# Antibody variants against a Shewanella nuclease

The starting design is an antibody Fv that sits against a Shewanella nuclease, mainly on a strand and the nearby C-terminal end.

Target sequence: MSDAVWYLYMIRCRQGQLYTGITTDIARRFKEHQTGGAKAAKYLKGKGPLKLCYQEQVGNHSAALKREIVVKKLNKNAKLALIQSDAS

Starting Fv: VH: QVQLVQSGAEVKKPGASVKVSCKASGYTFTTYHIHWVRQAPGQGLEWVGWINIKYGSIFYAQKFRGRVTMTRDTSISTAYMELSRLRSDDTAVYYCARLPRRKKTKKKQEAPWGRGTLVTVSS VL: QAVLTQPPSVSGAPGQRVTISCTGSSSNIGGGEYVHWYQQLPGTAPKLLIYENNKRASGVPDRFSGSKSGTSASLAITGLQAEDEADYYCQSRVTLSSARVFGGGTQLTVL

Computed backbone of the complex, before any changes:
Amino acid sequence: MSDAVWYLYMIRCRQGQLYTGITTDIARRFKEHQTGGAKAAKYLKGKGPLKLCYQEQVGNHSAALKREIVVKKLNKNAKLALIQSDAS
Amino acid sequence: QVQLVQSGAEVKKPGASVKVSCKASGYTFTTYHIHWVRQAPGQGLEWVGWINIKYGSIFYAQKFRGRVTMTRDTSISTAYMELSRLRSDDTAVYYCARLPRRKKTKKKQEAPWGRGTLVTVSS
Amino acid sequence: QAVLTQPPSVSGAPGQRVTISCTGSSSNIGGGEYVHWYQQLPGTAPKLLIYENNKRASGVPDRFSGSKSGTSASLAITGLQAEDEADYYCQSRVTLSSARVFGGGTQLTVL
């Protein structure tokens, strides 16, 4: 049995707030956040429209958790620079 | 002039690995991803993945996950793609390229491609 | 499975108009993703021809045009010339993913 591949992603809210998360399925997780139900992150509720503005492939869950800590500690300008680099 | 200059042709046996290089010039290397695309003889283009040059993050096509590694060395403006556990059906020309941006742009897009690196896998 | 389907070949006489189709799905073109087109002359690397559905790359004559509707895109070439004989590829992105997908390619023959 192979381990699932974990991704890191960022969501931009209507007023420019940034949310960082990890998941094995970005499309499913983003749709959960857009729906705004019990599965949506509390931080994102009421802040739509939401835009999926960044994603990267990480690896196993442990690696994804470590990467999430690193990215969450970035200041807003550094997060925006990371997002801009993915625009290609 | 924007250029992507690739390493020379390689001949490998099944089970080996190959590492292809792509040296960029004429632009700020860290501002664009490098994509890798391959083309088997007489076949179409197949996307392998991208590397974010500034941060080193990657995104690989599912078909190549577990066998491909993309890296870069920003001090020499060079991207690399390594493919391991080679099979005969990995015989292809491997291109590095800048592909069009995900987001709409007002400026005309430049999407330079390397000339390709032929990798031949045979017994 | 995001697959872009192109006819394997098309042909036309000099001066005529040809079109090359690119059919995707709701997971790519139909999800609002851009379509780009590349020309690959024999023995060379692909070259960007059309980007963002309908924008011509630098140096591309206006007889090349692109369009997108629903889940499909089309490349049109008018005033067909012998040097247009090449392979043509469409390319898009998988929705809510960073993965890119290419069409299978179309060999254009100028008769």
């Amino acid at each position: 049995m192979s381990d699932a591949v974990w991704y890191l992603y960022m969501i931009r809210c209507r007023q420019g707030q940034l949310y960082t998360g990890i998941t094995t399925d970005i499309a499913r997780r983003f749709k959960e956040h857009q729906t705004g139900g019990a599965k949506a992150a509390k931080y994102l509720k009421g802040k739509g429209p939401l835009k999926l503005c960044y994603q990267e492939q990480v690896g196993n869950h442990s690696a994804a958790l470590k990467r999430e800590i690193v990215v969450k500690k970035l200041n807003k300008n550094a997060k925006l620079a990371l997002i801009q680099s993915d625009a290609s | 002039q924007v250029q992507l200059v690739q390493s020379g042709a390689e001949v490998k046996k099944p089970g080996a690995s190959v590492k292809v290089s792509c040296k960029a010039s004429g632009y700020t290397f860290t501002t664009y991803h490098i994509h890798w695309v391959r083309q088997a003889p007489g076949q179409g283009l197949e996307w392998v993945g991208w590397i974010n040059i500034k941060y080193g993050s990657i995104f690989y096509a599912q078909k190549f996950r577990g066998r491909v590694t993309m890296t870069r060395d920003t001090s020499i403006s060079t991207a690399y793609m390594e493919l391991s556990r080679l099979r005969s059906d990995d015989t292809a020309v491997y291109y590095c390229a800048r592909l069009p941006r995900r987001k709409k742009t007002k400026k005309k897009q430049e999407a330079p491609w390397g000339r390709g690196t032929l990798v031949t896998v045979s017994s | 499975q995001a697959v872009l389907t192109q006819p394997p070949s098309v042909s036309g006489a000099p001066g005529q108009r040809v079109t090359i189709s690119c059919t995707g799905s709701s997971s790519n073109i139909g999800g609002g993703e851009y379509v780009h087109w590349y020309q690959q002359l024999p023995g060379t690397a692909p070259k960007l021809l059309i980007y963002e559905n309908n924008k011509r790359a630098s140096g591309v004559p206006d007889r090349f045009s692109g369009s997108k509707s629903g889940t499909s895109a089309s490349l049109a070439i008018t005033g067909l010339q012998a040097e247009d004989e090449a392979d043509y590829y469409c390319q898009s992105r998988v929705t809510l993913s960073s993965a890119r997908v290419f069409g299978g390619g179309t060999q254009l023959t100028v008769l």

H: and L: mark the antibody's heavy and light chains, and target residues have no prefix. Numbering is sequential along each chain. All structures and outcomes here come from prediction, not from experiment.

CDR-H2 lies along the strand, where H:I58 forms a backbone hydrogen bond with Q57 and H:F59 rests against Y7, Q55 and E56. H:H33, H:N52 and CDR-H3 meet the terminal stretch from S85 to S88, while L:L96 nestles against A27, F30 and L52. Each variant is built on and compared with the best design so far, called the template.

## H:W50A

H:W50A is a poorer predicted binder. The CDR-H2 tryptophan only grazes Q55 and D86, yet with alanine the antibody cannot be placed reliably. The large ring may support the shape of the binding surface, though its contacts alone do not explain the loss.

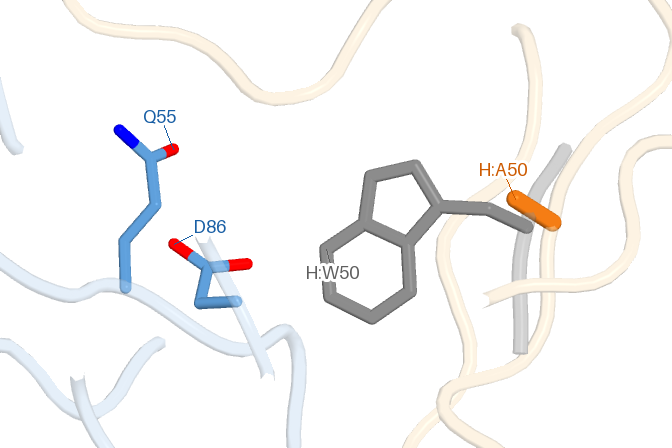
H:W50A near Q55 and D86, with the old side chain in gray, the new one in orange and target residues in blue. Throughout, dashed lines are the polar contacts of just the one model drawn; the text counts only contacts that most of the models share.

## H:R102K

H:R102K comes out far ahead in the prediction and becomes the template. In CDR-H3, arginine forms a salt bridge with D86 and a hydrogen bond to the C53 backbone. Lysine gives up both, keeps the backbone bond with A87, adds one to Q84 and lies against A87 and S88. Elsewhere, H:H33 gains a hydrogen bond to S85. A better fit around the target's tail may outweigh both the lost salt bridge and the nearby positive charge of K51.

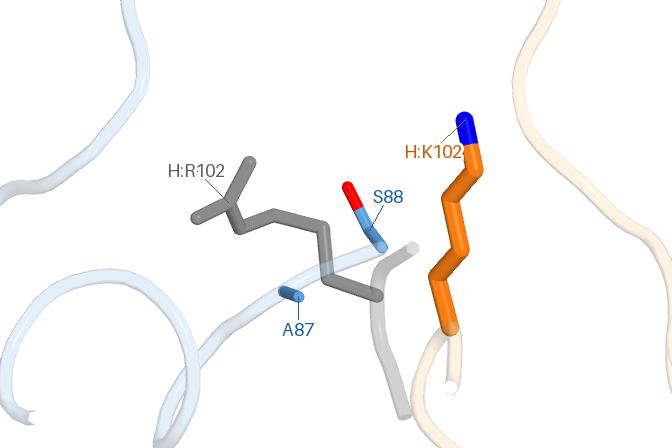
H:R102K beside A87 and S88, with the old binder laid onto the new pose.

## H:H33F

With H:H33F, the design falls behind in the prediction. The CDR-H1 histidine hydrogen-bonds to S85. Phenylalanine still covers S85 and D86 but has no polar ring atoms, and the bond from H:N52 to S85 also disappears. A new bond from H:R101 to S85 apparently does not compensate.

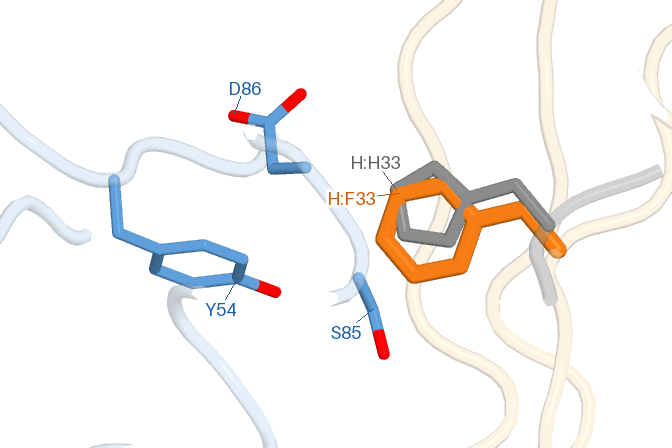
H:H33F with Y54, S85 and D86.

## L:R93E

L:R93E makes a far poorer predicted binder. In the template, this CDR-L3 arginine forms a salt bridge with D86 and hydrogen-bonds to the D86 backbone and to S88. Glutamate holds no lasting contact, and H:H33 loses its grip on S85. Removing the positive partner of D86 is a likely cause.

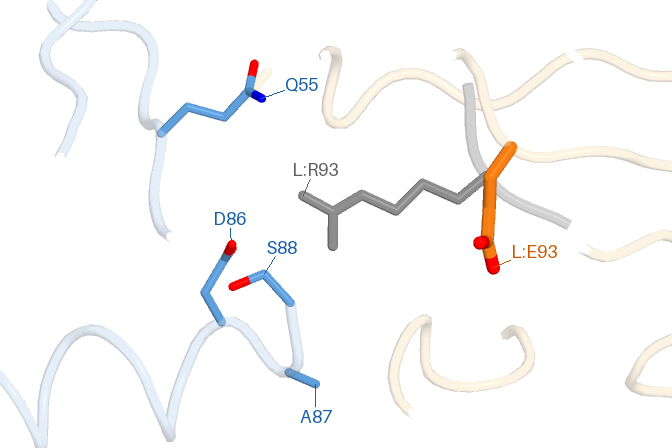
L:R93E with Q55, D86, A87 and S88.

## H:S57H/H:I58Y

The pair H:S57H/H:I58Y comes out far behind in the prediction. In CDR-H2, histidine keeps serine's hydrogen bond to Y54 but loses the one to E56. Tyrosine preserves the Q57 contacts and adds a bond to the V58 backbone, while H:W50 loses touch with E56 and D86. The larger rings may fit poorly along the strand, but neither can be blamed individually.

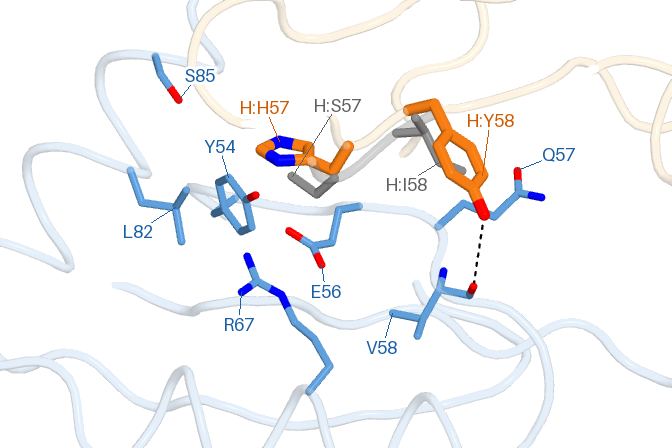
H:S57H/H:I58Y with surrounding target residues, including Y54, E56, Q57 and V58.

## H:H33F/H:N52L

H:H33F/H:N52L is a better predicted binder, and both replacements join the template. The two positions give up their hydrogen bonds to S85. Phenylalanine rests on S85 and D86, leucine lightly brushes Y54, L82 and S85, and H:S57 gains a bond to R67.

Because H:H33F alone falls behind on the same template, leucine makes the difference in this pairing. A nonpolar neighbor plausibly suits phenylalanine better than an asparagine left without its partner. What H:N52L would do alone is unknown.

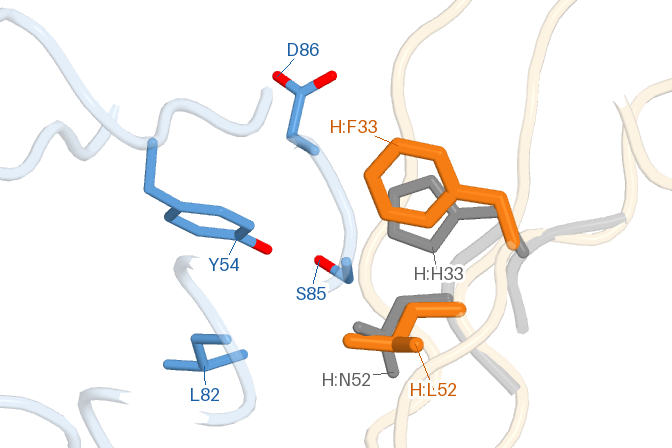
H:H33F/H:N52L with Y54, L82, S85 and D86.

## L:L96K

The prediction puts L:L96K far behind. The CDR-L3 leucine touches A27, F30 and L52, whereas lysine retains only F30 from that group, along with the backbone bond to Q55. This hydrophobic patch probably accommodates a branched, nonpolar side chain more readily than a charged one.

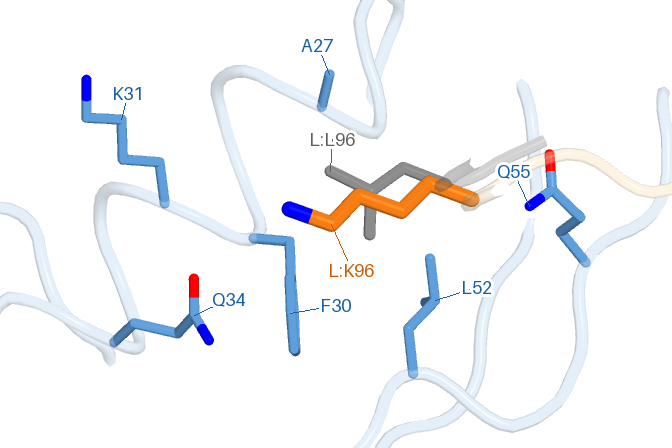
L:L96K with nearby target residues, including A27, F30, L52 and Q55.

## H:K103E

H:K103E comes out ahead in the prediction and is carried forward. Both lysine and glutamate merely skim Q84 from CDR-H3, so direct contacts do not explain the gain. The lysine lies near R12 in the starting design, which suggests that reversing its charge may improve longer-range electrostatics.

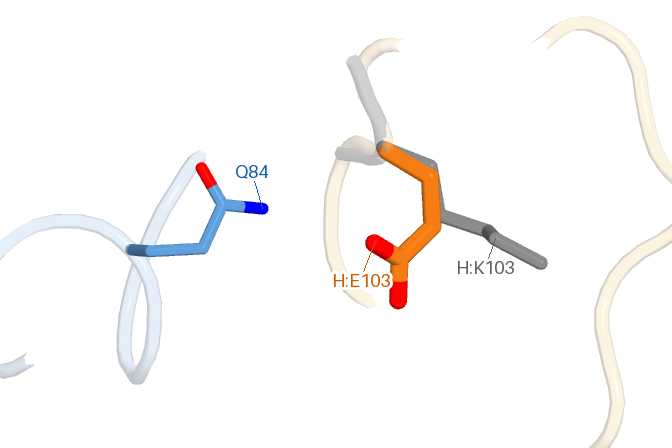
H:K103E beside Q84.

## H:I58N/L:R100K

Together, H:I58N/L:R100K give a much poorer predicted binder. The antibody adopts a different pose, in which asparagine loses isoleucine's backbone bond and packing with Q57 and only just reaches L82. In CDR-L3, lysine retains arginine's salt bridge with D86 and adds a bond to S85. Losing the strand pairing may be costly, but the two replacements' effects cannot be separated.

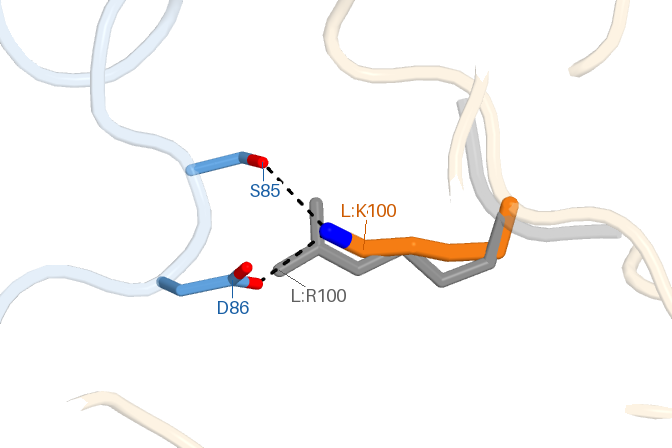
L:R100K near S85 and D86, with the old binder laid onto the new pose.

## H:F59Y

H:F59Y comes out about level in the prediction, so the template keeps phenylalanine. Either ring sits against Y7, Q55, E56 and Q57, and tyrosine adds a hydrogen bond to Q55. The shared aromatic packing seems to matter more, perhaps because the extra bond only replaces one to water.

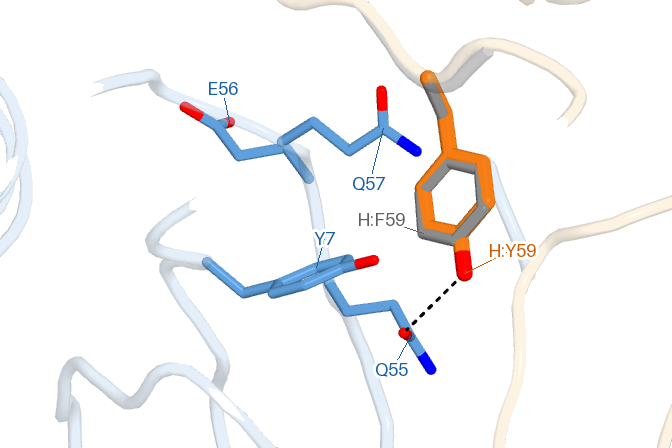
H:F59Y with Y7, Q55, E56 and Q57.

## H:I58L/L:R93T

H:I58L/L:R93T lands far behind in the prediction. Leucine keeps the backbone bond with Q57 but loses the packing, while threonine loses arginine's bonds to D86 and S88. H:K102 also lets go of A87, although H:E103 gains a salt bridge with R12. A looser hold on the tail may contribute, but this variant alone cannot apportion the loss.

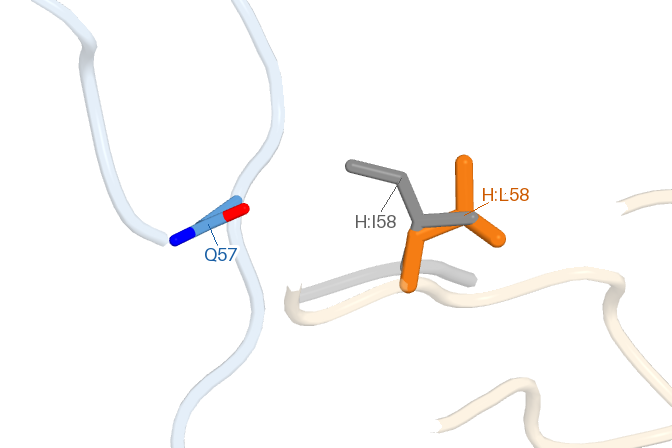
H:I58L beside Q57.

## H:S57V/H:R101K

The combination H:S57V/H:R101K is a far poorer predicted binder. Valine cannot make serine's hydrogen bonds to E56 and R67 and meets L74 in a shifted pose. In CDR-H3, lysine loses arginine's contacts with Q84 and S85 and only brushes D86. The backbone pairing of H:I58 with Q57 also breaks. Either replacement, or both, could drive the shift.

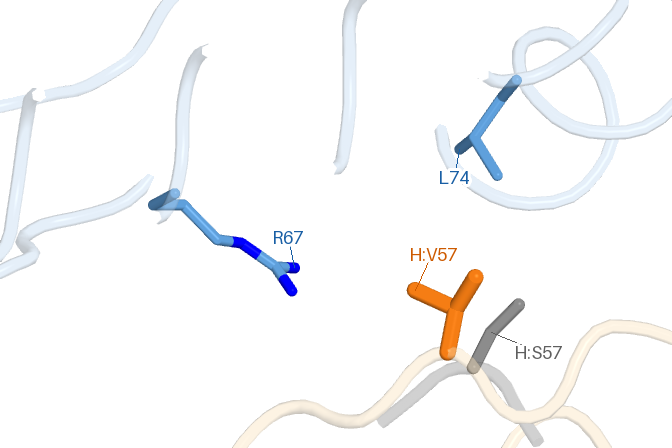
H:S57V near R67 and L74, with the old binder laid onto the new pose.

## L:R93N

L:R93N leaves the design far behind in the prediction. Asparagine keeps none of arginine's bonds to D86 and S88, the pose shifts, and H:F33 moves from S85 and D86 to Q84. Polarity alone seems insufficient without arginine's reach and charge.

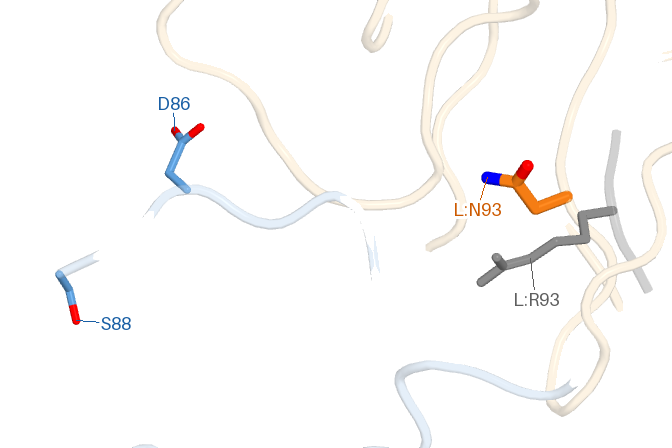
L:R93N with D86 and S88.

## L:R93T

On its own, L:R93T is a much poorer predicted binder. Short, neutral threonine finds no stable partner in place of D86 and S88, and H:K102 loses its backbone bonds to Q84 and A87. This replacement therefore produces a large drop even without H:I58L, whose own effect remains unknown.

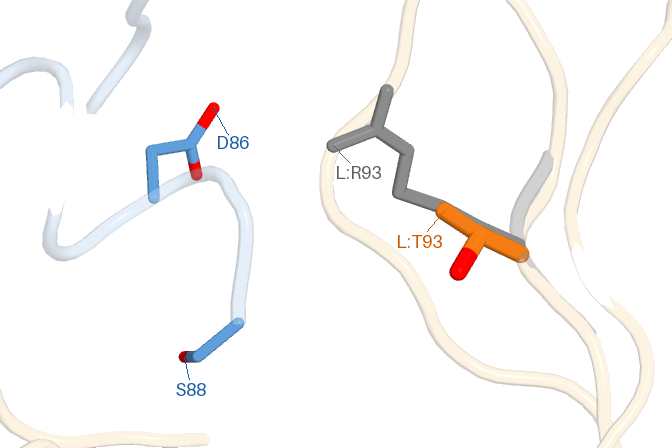
L:R93T with D86 and S88.

## H:S57E

H:S57E comes out far behind in the prediction. Serine hydrogen-bonds to E56 and R67, whereas the glutamate variant has no dependable placement from which to read contacts. A longer, negative side chain may crowd the strand and repel E56.

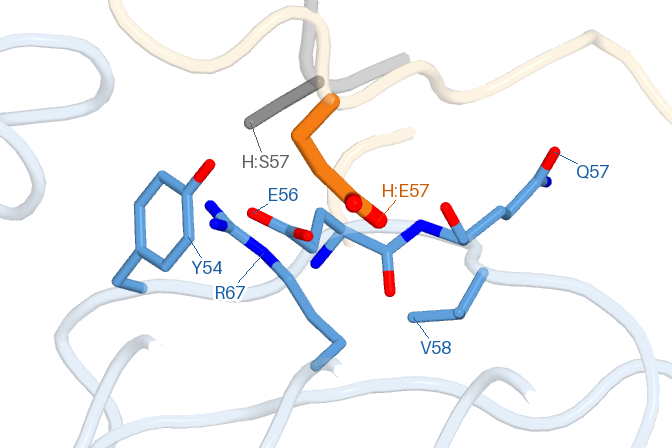
H:S57E near Y54, E56, Q57, V58 and R67, with the variant laid onto the earlier design's pose.

## The final design and what the target wants

The best design of the series carries H:H33F/H:N52L/H:R102K/H:K103E. It is a far better predicted binder than the start, and its interface is modelled with confidence.

Final Fv: VH: QVQLVQSGAEVKKPGASVKVSCKASGYTFTTYFIHWVRQAPGQGLEWVGWILIKYGSIFYAQKFRGRVTMTRDTSISTAYMELSRLRSDDTAVYYCARLPRKEKTKKKQEAPWGRGTLVTVSS VL: QAVLTQPPSVSGAPGQRVTISCTGSSSNIGGGEYVHWYQQLPGTAPKLLIYENNKRASGVPDRFSGSKSGTSASLAITGLQAEDEADYYCQSRVTLSSARVFGGGTQLTVL

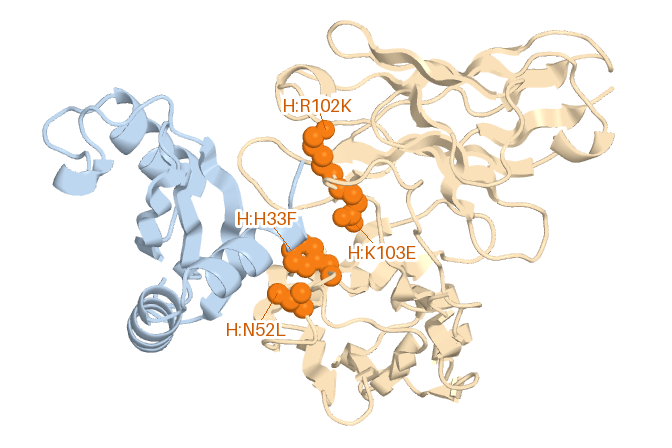
The whole final complex, with the target in pale blue, the binder in pale orange and side chains that differ from the start as orange spheres.

At the target's tail, the predictions favor a long, positive side chain at L:93, where arginine joins L:R100 in pairing with D86. They prefer lysine to arginine at H:102, against A87 and S88, and glutamate to lysine at H:103. Near S85, they favor the nonpolar pair H:F33 and H:L52.

Along the strand, the favored design has a small, hydrogen-bonding serine at H:57 and an aromatic ring, phenylalanine or tyrosine, at H:59. It keeps the bulky H:W50 and the backbone pairing of H:I58 with Q57, although no variant isolates the side-chain preference at H:58. The patch formed by A27, F30 and L52 is suited by hydrophobic leucine at L:96.

The predictions argue against short or acidic residues at L:93, lysine at L:96, alanine at H:50, and H:H33F without its leucine neighbor. They also disfavor glutamate at H:57, and possibly other side chains larger than serine there.